Q: The target is an Apple domain of bovine plasma kallikrein: CHRSIYKGIDMRGVNFNASKVRSAKECQERCTNNIHCQFFTYATKTFFSAEYRNTCLLKRSPQGTPTRIKVLSDVESGFSLKAC

The starting design is a 94-residue minibinder: MILLEEVTFKKYRIEVFLKEEEGRKHAVFIITDLDTGQVIIIDFDDESGEKFSKEDIRSVGEATLPQFGENDPELYNFLFSLMKYHVEFVEANQ

Co-folded model of the target and the binder:
């Protein structure tokens, strides 16, 4: 069970849902409530690309975990809390 | 990519590469769990154009090691120091 939300981290995987939310905590709640979501990345209001500002990206991978970690300003990433 | 360093620490092989794209250099770390074959790639490619902070490097370690099922502070400190050294070296030698 990984409750932490990591600032400045993009967790790569298969993005299958994008929606506008107001915080990374809200994005984590959406990931937790989605049966397919294993981890997420939230782009904050200061993200350099305007298209993705305030965007919650729900993600999955065949391994169930990210296979690539990227440092990226103004994003926050974490895991589904379903296993908690 | 050019290999900068390869180390084995406990059951993990960590390979450090220099990658150059569009005139910019950045560090890539490939961590292999030698017992299971699990691989995680850490890519210090700044798509936003901002420089990496010590907090960014710390956050990478904190996000990565639990994926291996690890909570070993010695491994965390080793990885942090290794990443800090190479990321700072690459930034200083652009």
């Amino acid at each position: 069970c990984h409750r932490s939300i990591y600032k400045g981290i993009d967790m790569r995987g298969v993005n299958f849902n994008a929606s506008k939310v107001r915080s990374a905590k809200e994005c984590q709640e959406r990931c937790t409530n989605n049966i397919h979501c294993q981890f997420f990345t939230y782009a904050t209001k200061t993200f350099f690309s305007a298209e993705y500002r305030n965007t919650c990206l729900l993600k999955r991978s065949p391994q169930g975990t990210p296979t690539r970690i990227k440092v990226l300003s103004d994003v926050e990433s974490g895991f589904s809390l379903k296993a908690c | 990519m050019i290999l900068l360093e390869e180390v084995t620490f406990k059951k993990y092989r960590i390979e450090v590469f220099l990658k150059e794209e569009e005139g910019r250099k950045h560090a890539v770390f490939i961590i292999t769990d030698l017992d299971t074959g699990q691989v995680i790639i850490i890519d210090f490619d700044d798509e936003s154009g901002e420089k990496f902070s010590k907090e960014d490097i710390r956050s990478v370690g904190e996000a990565t090691l639990p994926q291996f099922g690890e909570n070993d502070p010695e491994l965390y400190n080793f990885l942090f120091s290794l990443m800090k050294y190479h990321v700072e070296f690459v930034e200083a030698n652009q």

How does it sit?

A: Every structure and outcome here is a computed prediction, not a laboratory measurement. The binder's fourth strand pairs with a target strand, I41 and D43 making backbone hydrogen bonds to target I69. Acidic side chains meet target R68 and K70, while the first helix lies against target Y6, I9 and F79.

Q: In that helix, P66 grazes target H2, and Q67 rests on target P66 and F79. How does P66I+Q67T alter recognition?

A: Predicted recognition improves greatly, and this becomes the working design. I66 packs against target H2, Y6 and F79, and T67 against target T65 and P66. Replacing proline may help both helix and packing, but neither substitution is tested alone.

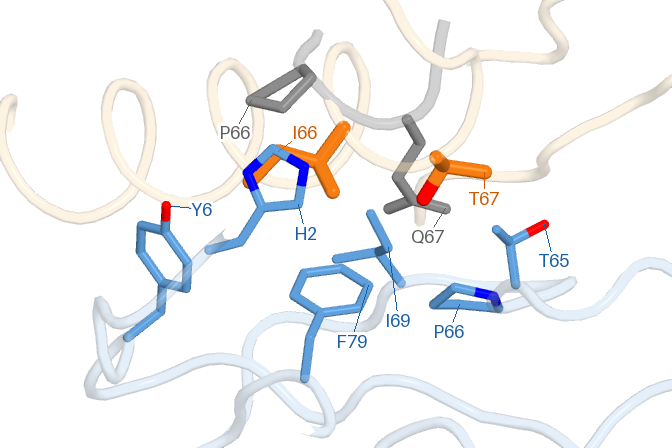
P66I+Q67T by target H2, Y6, T65, P66 and F79, with old side chains gray, new ones orange and target residues blue. Only one of the repeated predictions is pictured each time, with dashes for its possible hydrogen bonds; the text goes by what most predictions agree on, which may be fewer bonds.

Q: Strand residue V39 brushes target T67, and helix residue S59 touches target Y6 and I9. Does V39N+S59Y do anything to binding?

A: Not really; it is predicted to be neutral, so the working design stands. N39 has no stable contact, and Y59 exchanges target I9 for K7, perhaps an even trade.

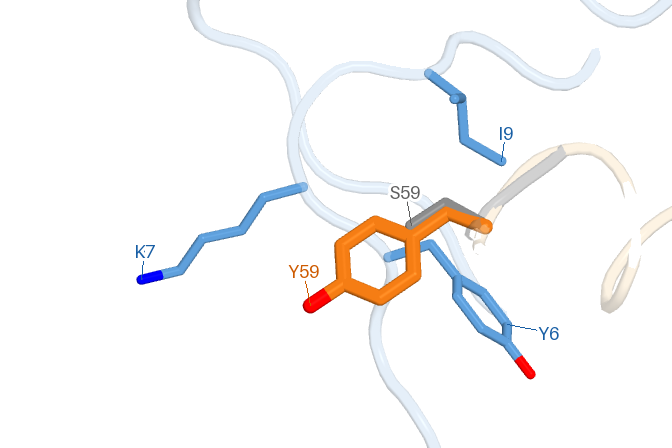
S59Y by target Y6, K7 and I9.

Q: Loop residue E47 forms a salt bridge with target K70. Is binding increased, decreased or unchanged with E47Y?

A: Decreased, in the prediction. Y47 hydrogen-bonds to target K70 and touches target L72, which apparently cannot replace the charge pair.

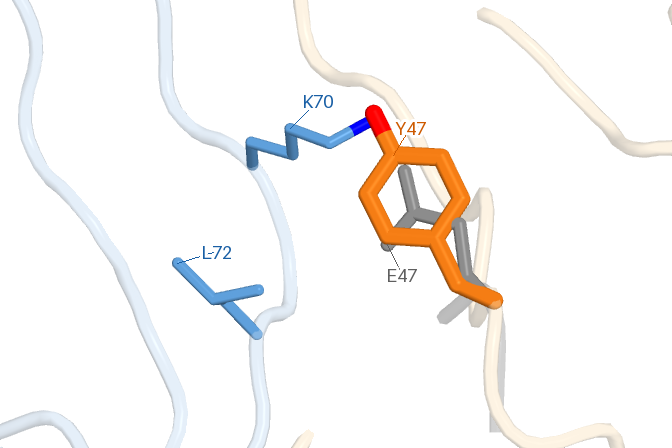
E47Y by target K70 and L72.

Q: Loop residue E22 has no lasting target contact. Is E22D expected to increase affinity?

A: No change is expected, and it is not kept. D22 retains the charge and likewise has no steady partner on the target.

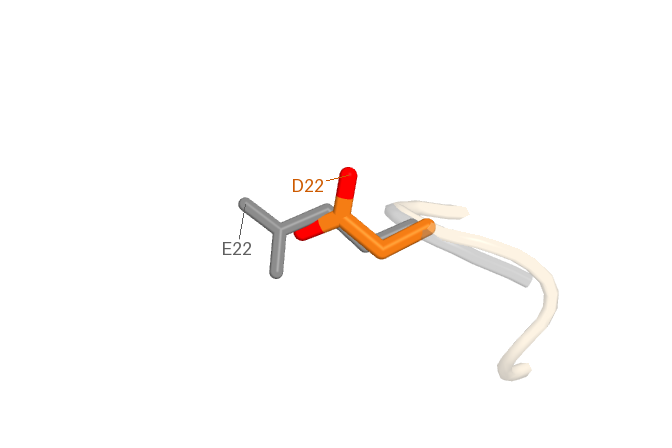
E22D, with no target residue near enough to draw.

Q: S59 still touches target Y6 and I9. Would swapping the working design for the S59W mutant improve our hit?

A: No, a large setback is predicted. W59 adds target K7, but the E62 hydrogen bond to target Y6 and the E47 bridge to target K70 disappear. Tyrosine seems tolerated here, so the larger indole may shift the binder.

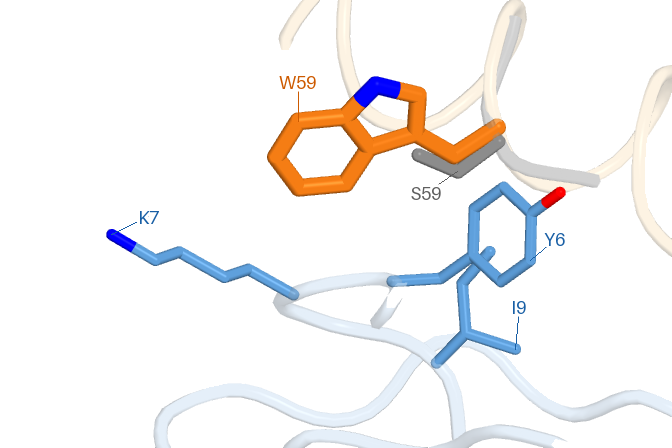
S59W by target Y6, K7 and I9.

Q: At that same serine, which direction does binding move with S59N?

A: Slightly upward, as modelled, and it is carried forward. N59 stays against target Y6 and hydrogen-bonds to the backbone of target K7, a plausible source of the small gain.

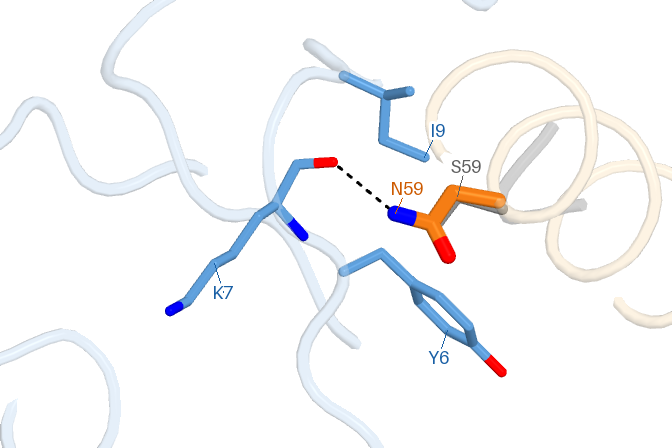
S59N by target Y6, K7 and I9.

Q: Loop residue D45 now only skims target K70 and V71, while I66 contacts target H2, Y6 and F79. How does D45F+I66V alter recognition?

A: Predicted recognition improves greatly, and both are kept. F45 makes a backbone hydrogen bond with target K70, which also gains a salt bridge from D43. V66 holds target H2 and F79, while A63 takes up target Y6. The smaller valine may let the helix settle, though the credit cannot be divided.

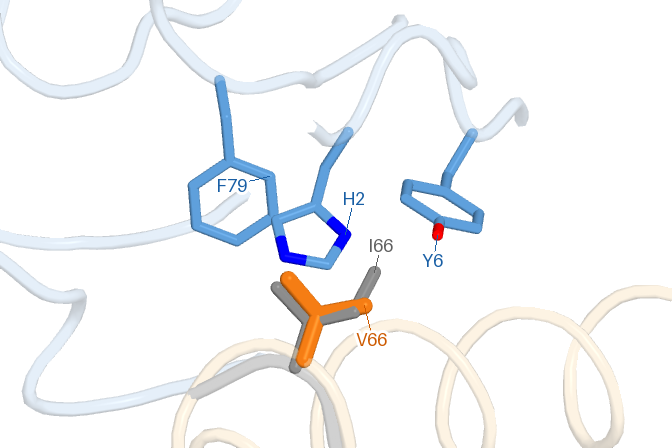
I66V by target H2, Y6 and F79.

Q: In the loop, S48 touches target F48 and E50 touches target S73. Does S48K+E50S do anything?

A: Yes, it weakens predicted binding. K48 pairs with target D74, but S50 loses contact and D43 lets go of target K70. The new bridge seemingly fails to cover those losses.

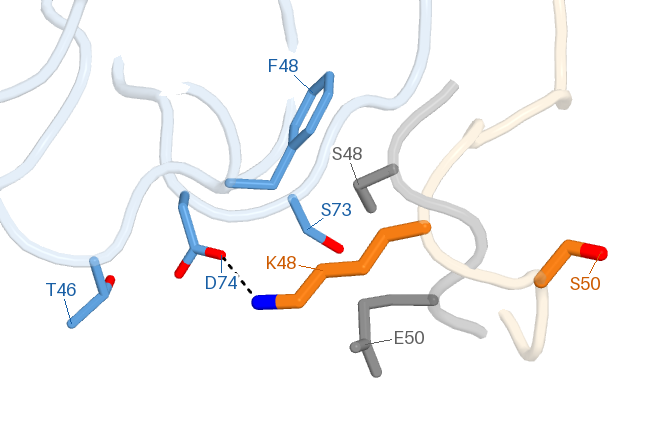
S48K+E50S by target F48, S73 and D74.

Q: I41 pairs with the backbone of target T67 and I69, and F45 has its backbone bond with target K70. How would you classify the effect of I41P+F45Y?

A: Predicted binding is sharply decreased. Y45 keeps its bond, but P41 loses the one to target T67, and D43 loses its bridge to target R68. Proline lacks the amide hydrogen used in strand pairing, making it the likelier cause, though it is not tested alone.

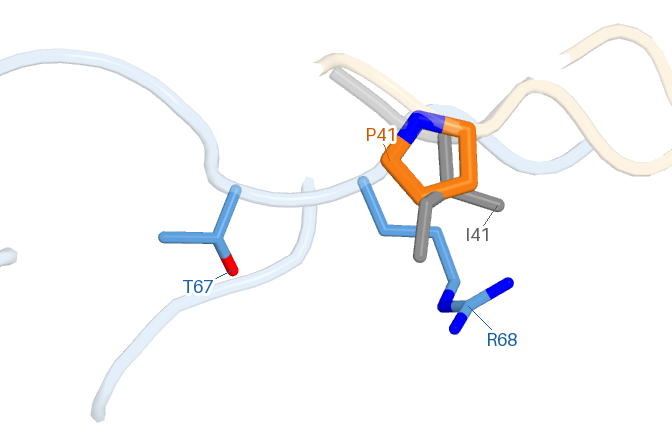
I41P by target T67 and R68.

Q: Helix residue D56 hardly reaches target K7, G8 and I9. Is D56Q expected to increase affinity?

A: Yes, a slight increase is expected, and it joins the working design. Q56 lies against target G8 and hydrogen-bonds to its backbone, probably helped by a longer side chain that can donate a hydrogen bond.

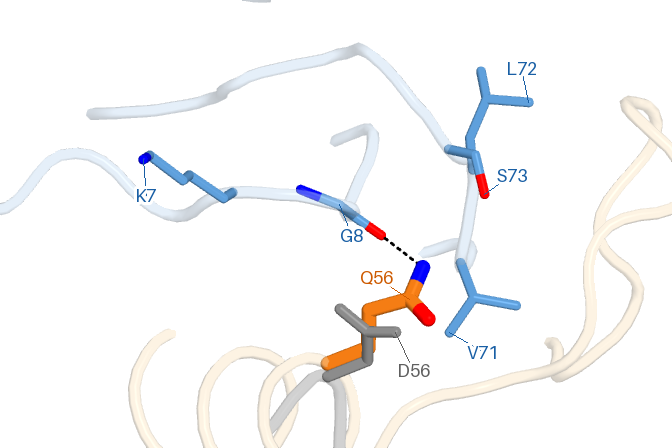
D56Q by target K7, G8 and V71.

Q: S48 rests on target F48, and V66 on target H2 and F79. Would switching to S48Y+V66S be an improvement?

A: No, a predicted setback. Y48 adds target S73 and S66 hydrogen-bonds to target H2 and Y6, but D43 and F45 lose their bonds to target K70. Either bulk in the loop or polarity against the aromatic patch could be responsible.

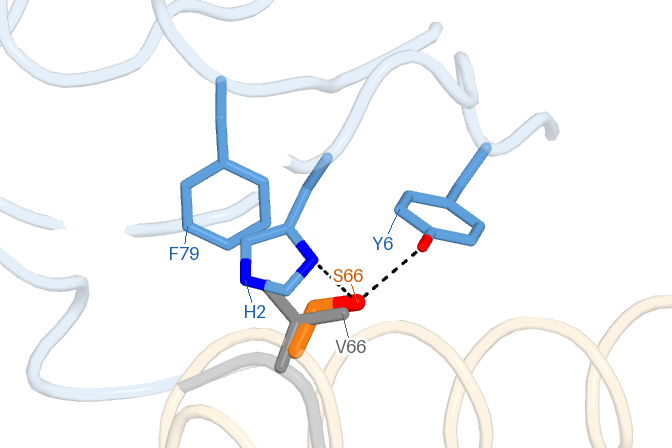
V66S by target H2, Y6 and F79.

Q: E47 now bridges to target R12 and leans on target K70. Which way does binding move with E47W?

A: Downward, in the prediction. W47 reaches target F48 and L72 but cannot form a salt bridge, and D43 and F45 lose their bonds to target K70. Again, the acid seems better suited to these basic neighbours.

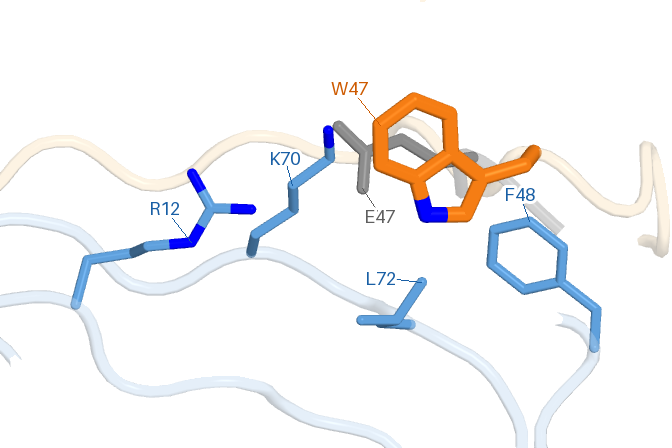
E47W by target R12, F48, K70 and L72.

Q: Starting from those same E47 contacts, with V66 on target H2 and F79, how does E47V+V66L alter recognition?

A: Predicted recognition worsens. V47 touches target F48, and L66 gains target Y6 as A63 loses it. Removing the charge fits the other results at 47, although leucine's size may also matter.

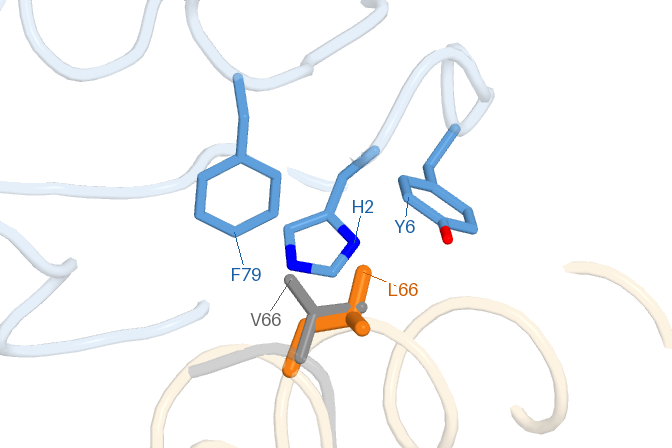
V66L by target H2, Y6 and F79.

Q: Q56 bonds to target G8, and binder T67 sits on target T65 and P66. Does Q56L+T67L affect binding at all?

A: Yes, modelled binding weakens. L56 touches target G8 and V71, and L67 target P66 and F79. Hydrogen bonds from position 56 to target G8 and from Q38 to target T65 vanish, which may outweigh the hydrophobic contact.

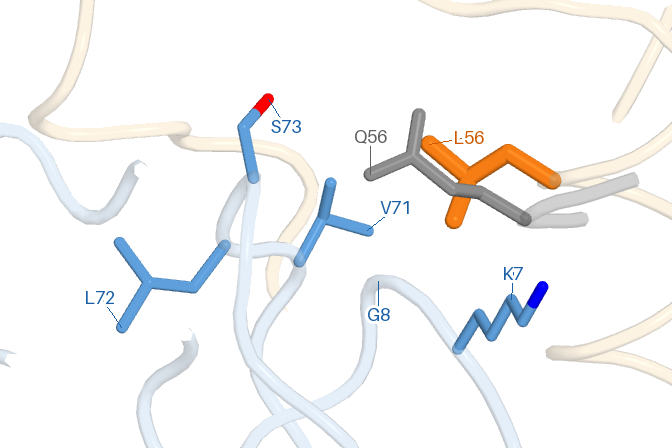
Q56L by target K7, G8 and V71.

Q: Strand residue I40 meets target I69, and loop residue F52 meets target V71. Is binding increased, decreased or unchanged with I40L+F52V?

A: Increased, by prediction, and both are kept. L40 spans target T67, R68 and I69, while V52 retains target V71, now shared with Q56. Broader packing along the strand may explain it, but the two effects are not separated.

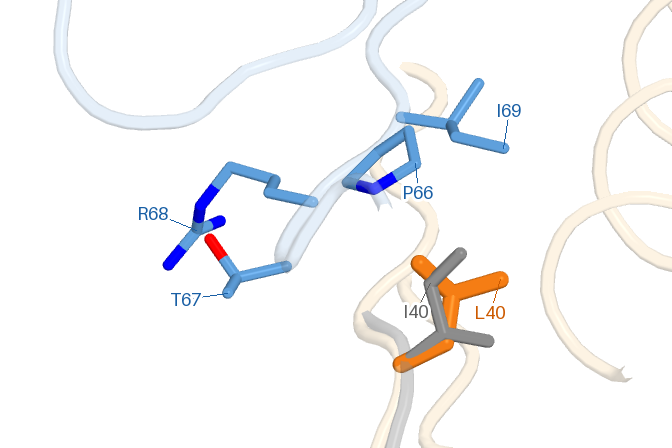
I40L by target P66, T67, R68 and I69.

Q: F45 has its backbone bond with target K70, and binder T67 touches target T65 and P66. Is F45W+T67I expected to increase affinity?

A: No change is expected, so the working design stays. W45 preserves the bond, and I67 contacts target P66, I69 and F79. That packing may be offset by N59 leaving target I9 and V60 leaving target I69.

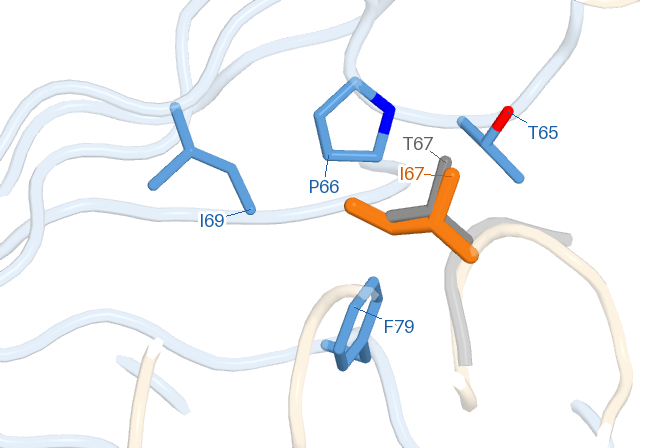
T67I by target T65, P66, I69 and F79.

Q: Which design comes out best overall?

A: The one carrying I40L+D45F+F52V+D56Q+S59N+P66V+Q67T, predicted to bind far better than the start, with a confidently modelled interface: MILLEEVTFKKYRIEVFLKEEEGRKHAVFIITDLDTGQVLIIDFFDESGEKVSKEQIRNVGEATLVTFGENDPELYNFLFSLMKYHVEFVEANQ

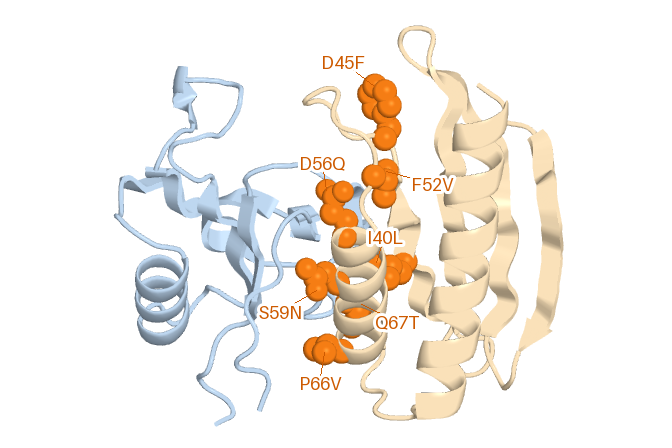
The final complex, with the target pale blue, the binder pale orange and side chains that differ from the start as orange spheres.

Q: What does this target want from a binder?

A: The predictions favor a strand whose backbone, at I41 and D43, pairs with target T67, I69 and V71, with leucine at 40 packing alongside. They favor acids at binder 43 and 47, near target R12, R68 and K70. Phenylalanine at 45 and valine at 52 suit the loop, though each arrives with a second substitution.

On the helix, they modestly favor amides at 56 and 59 that reach the backbone of target G8 and K7. Paired substitutions point to a compact hydrophobic residue at 66, against target H2 and F79, with threonine fitting at 67.

They argue against proline in the pairing strand, tryptophan at 59, and aromatic or hydrophobic replacements for E47. Extra contacts often bring no predicted benefit when existing hydrogen bonds and salt bridges are lost in exchange.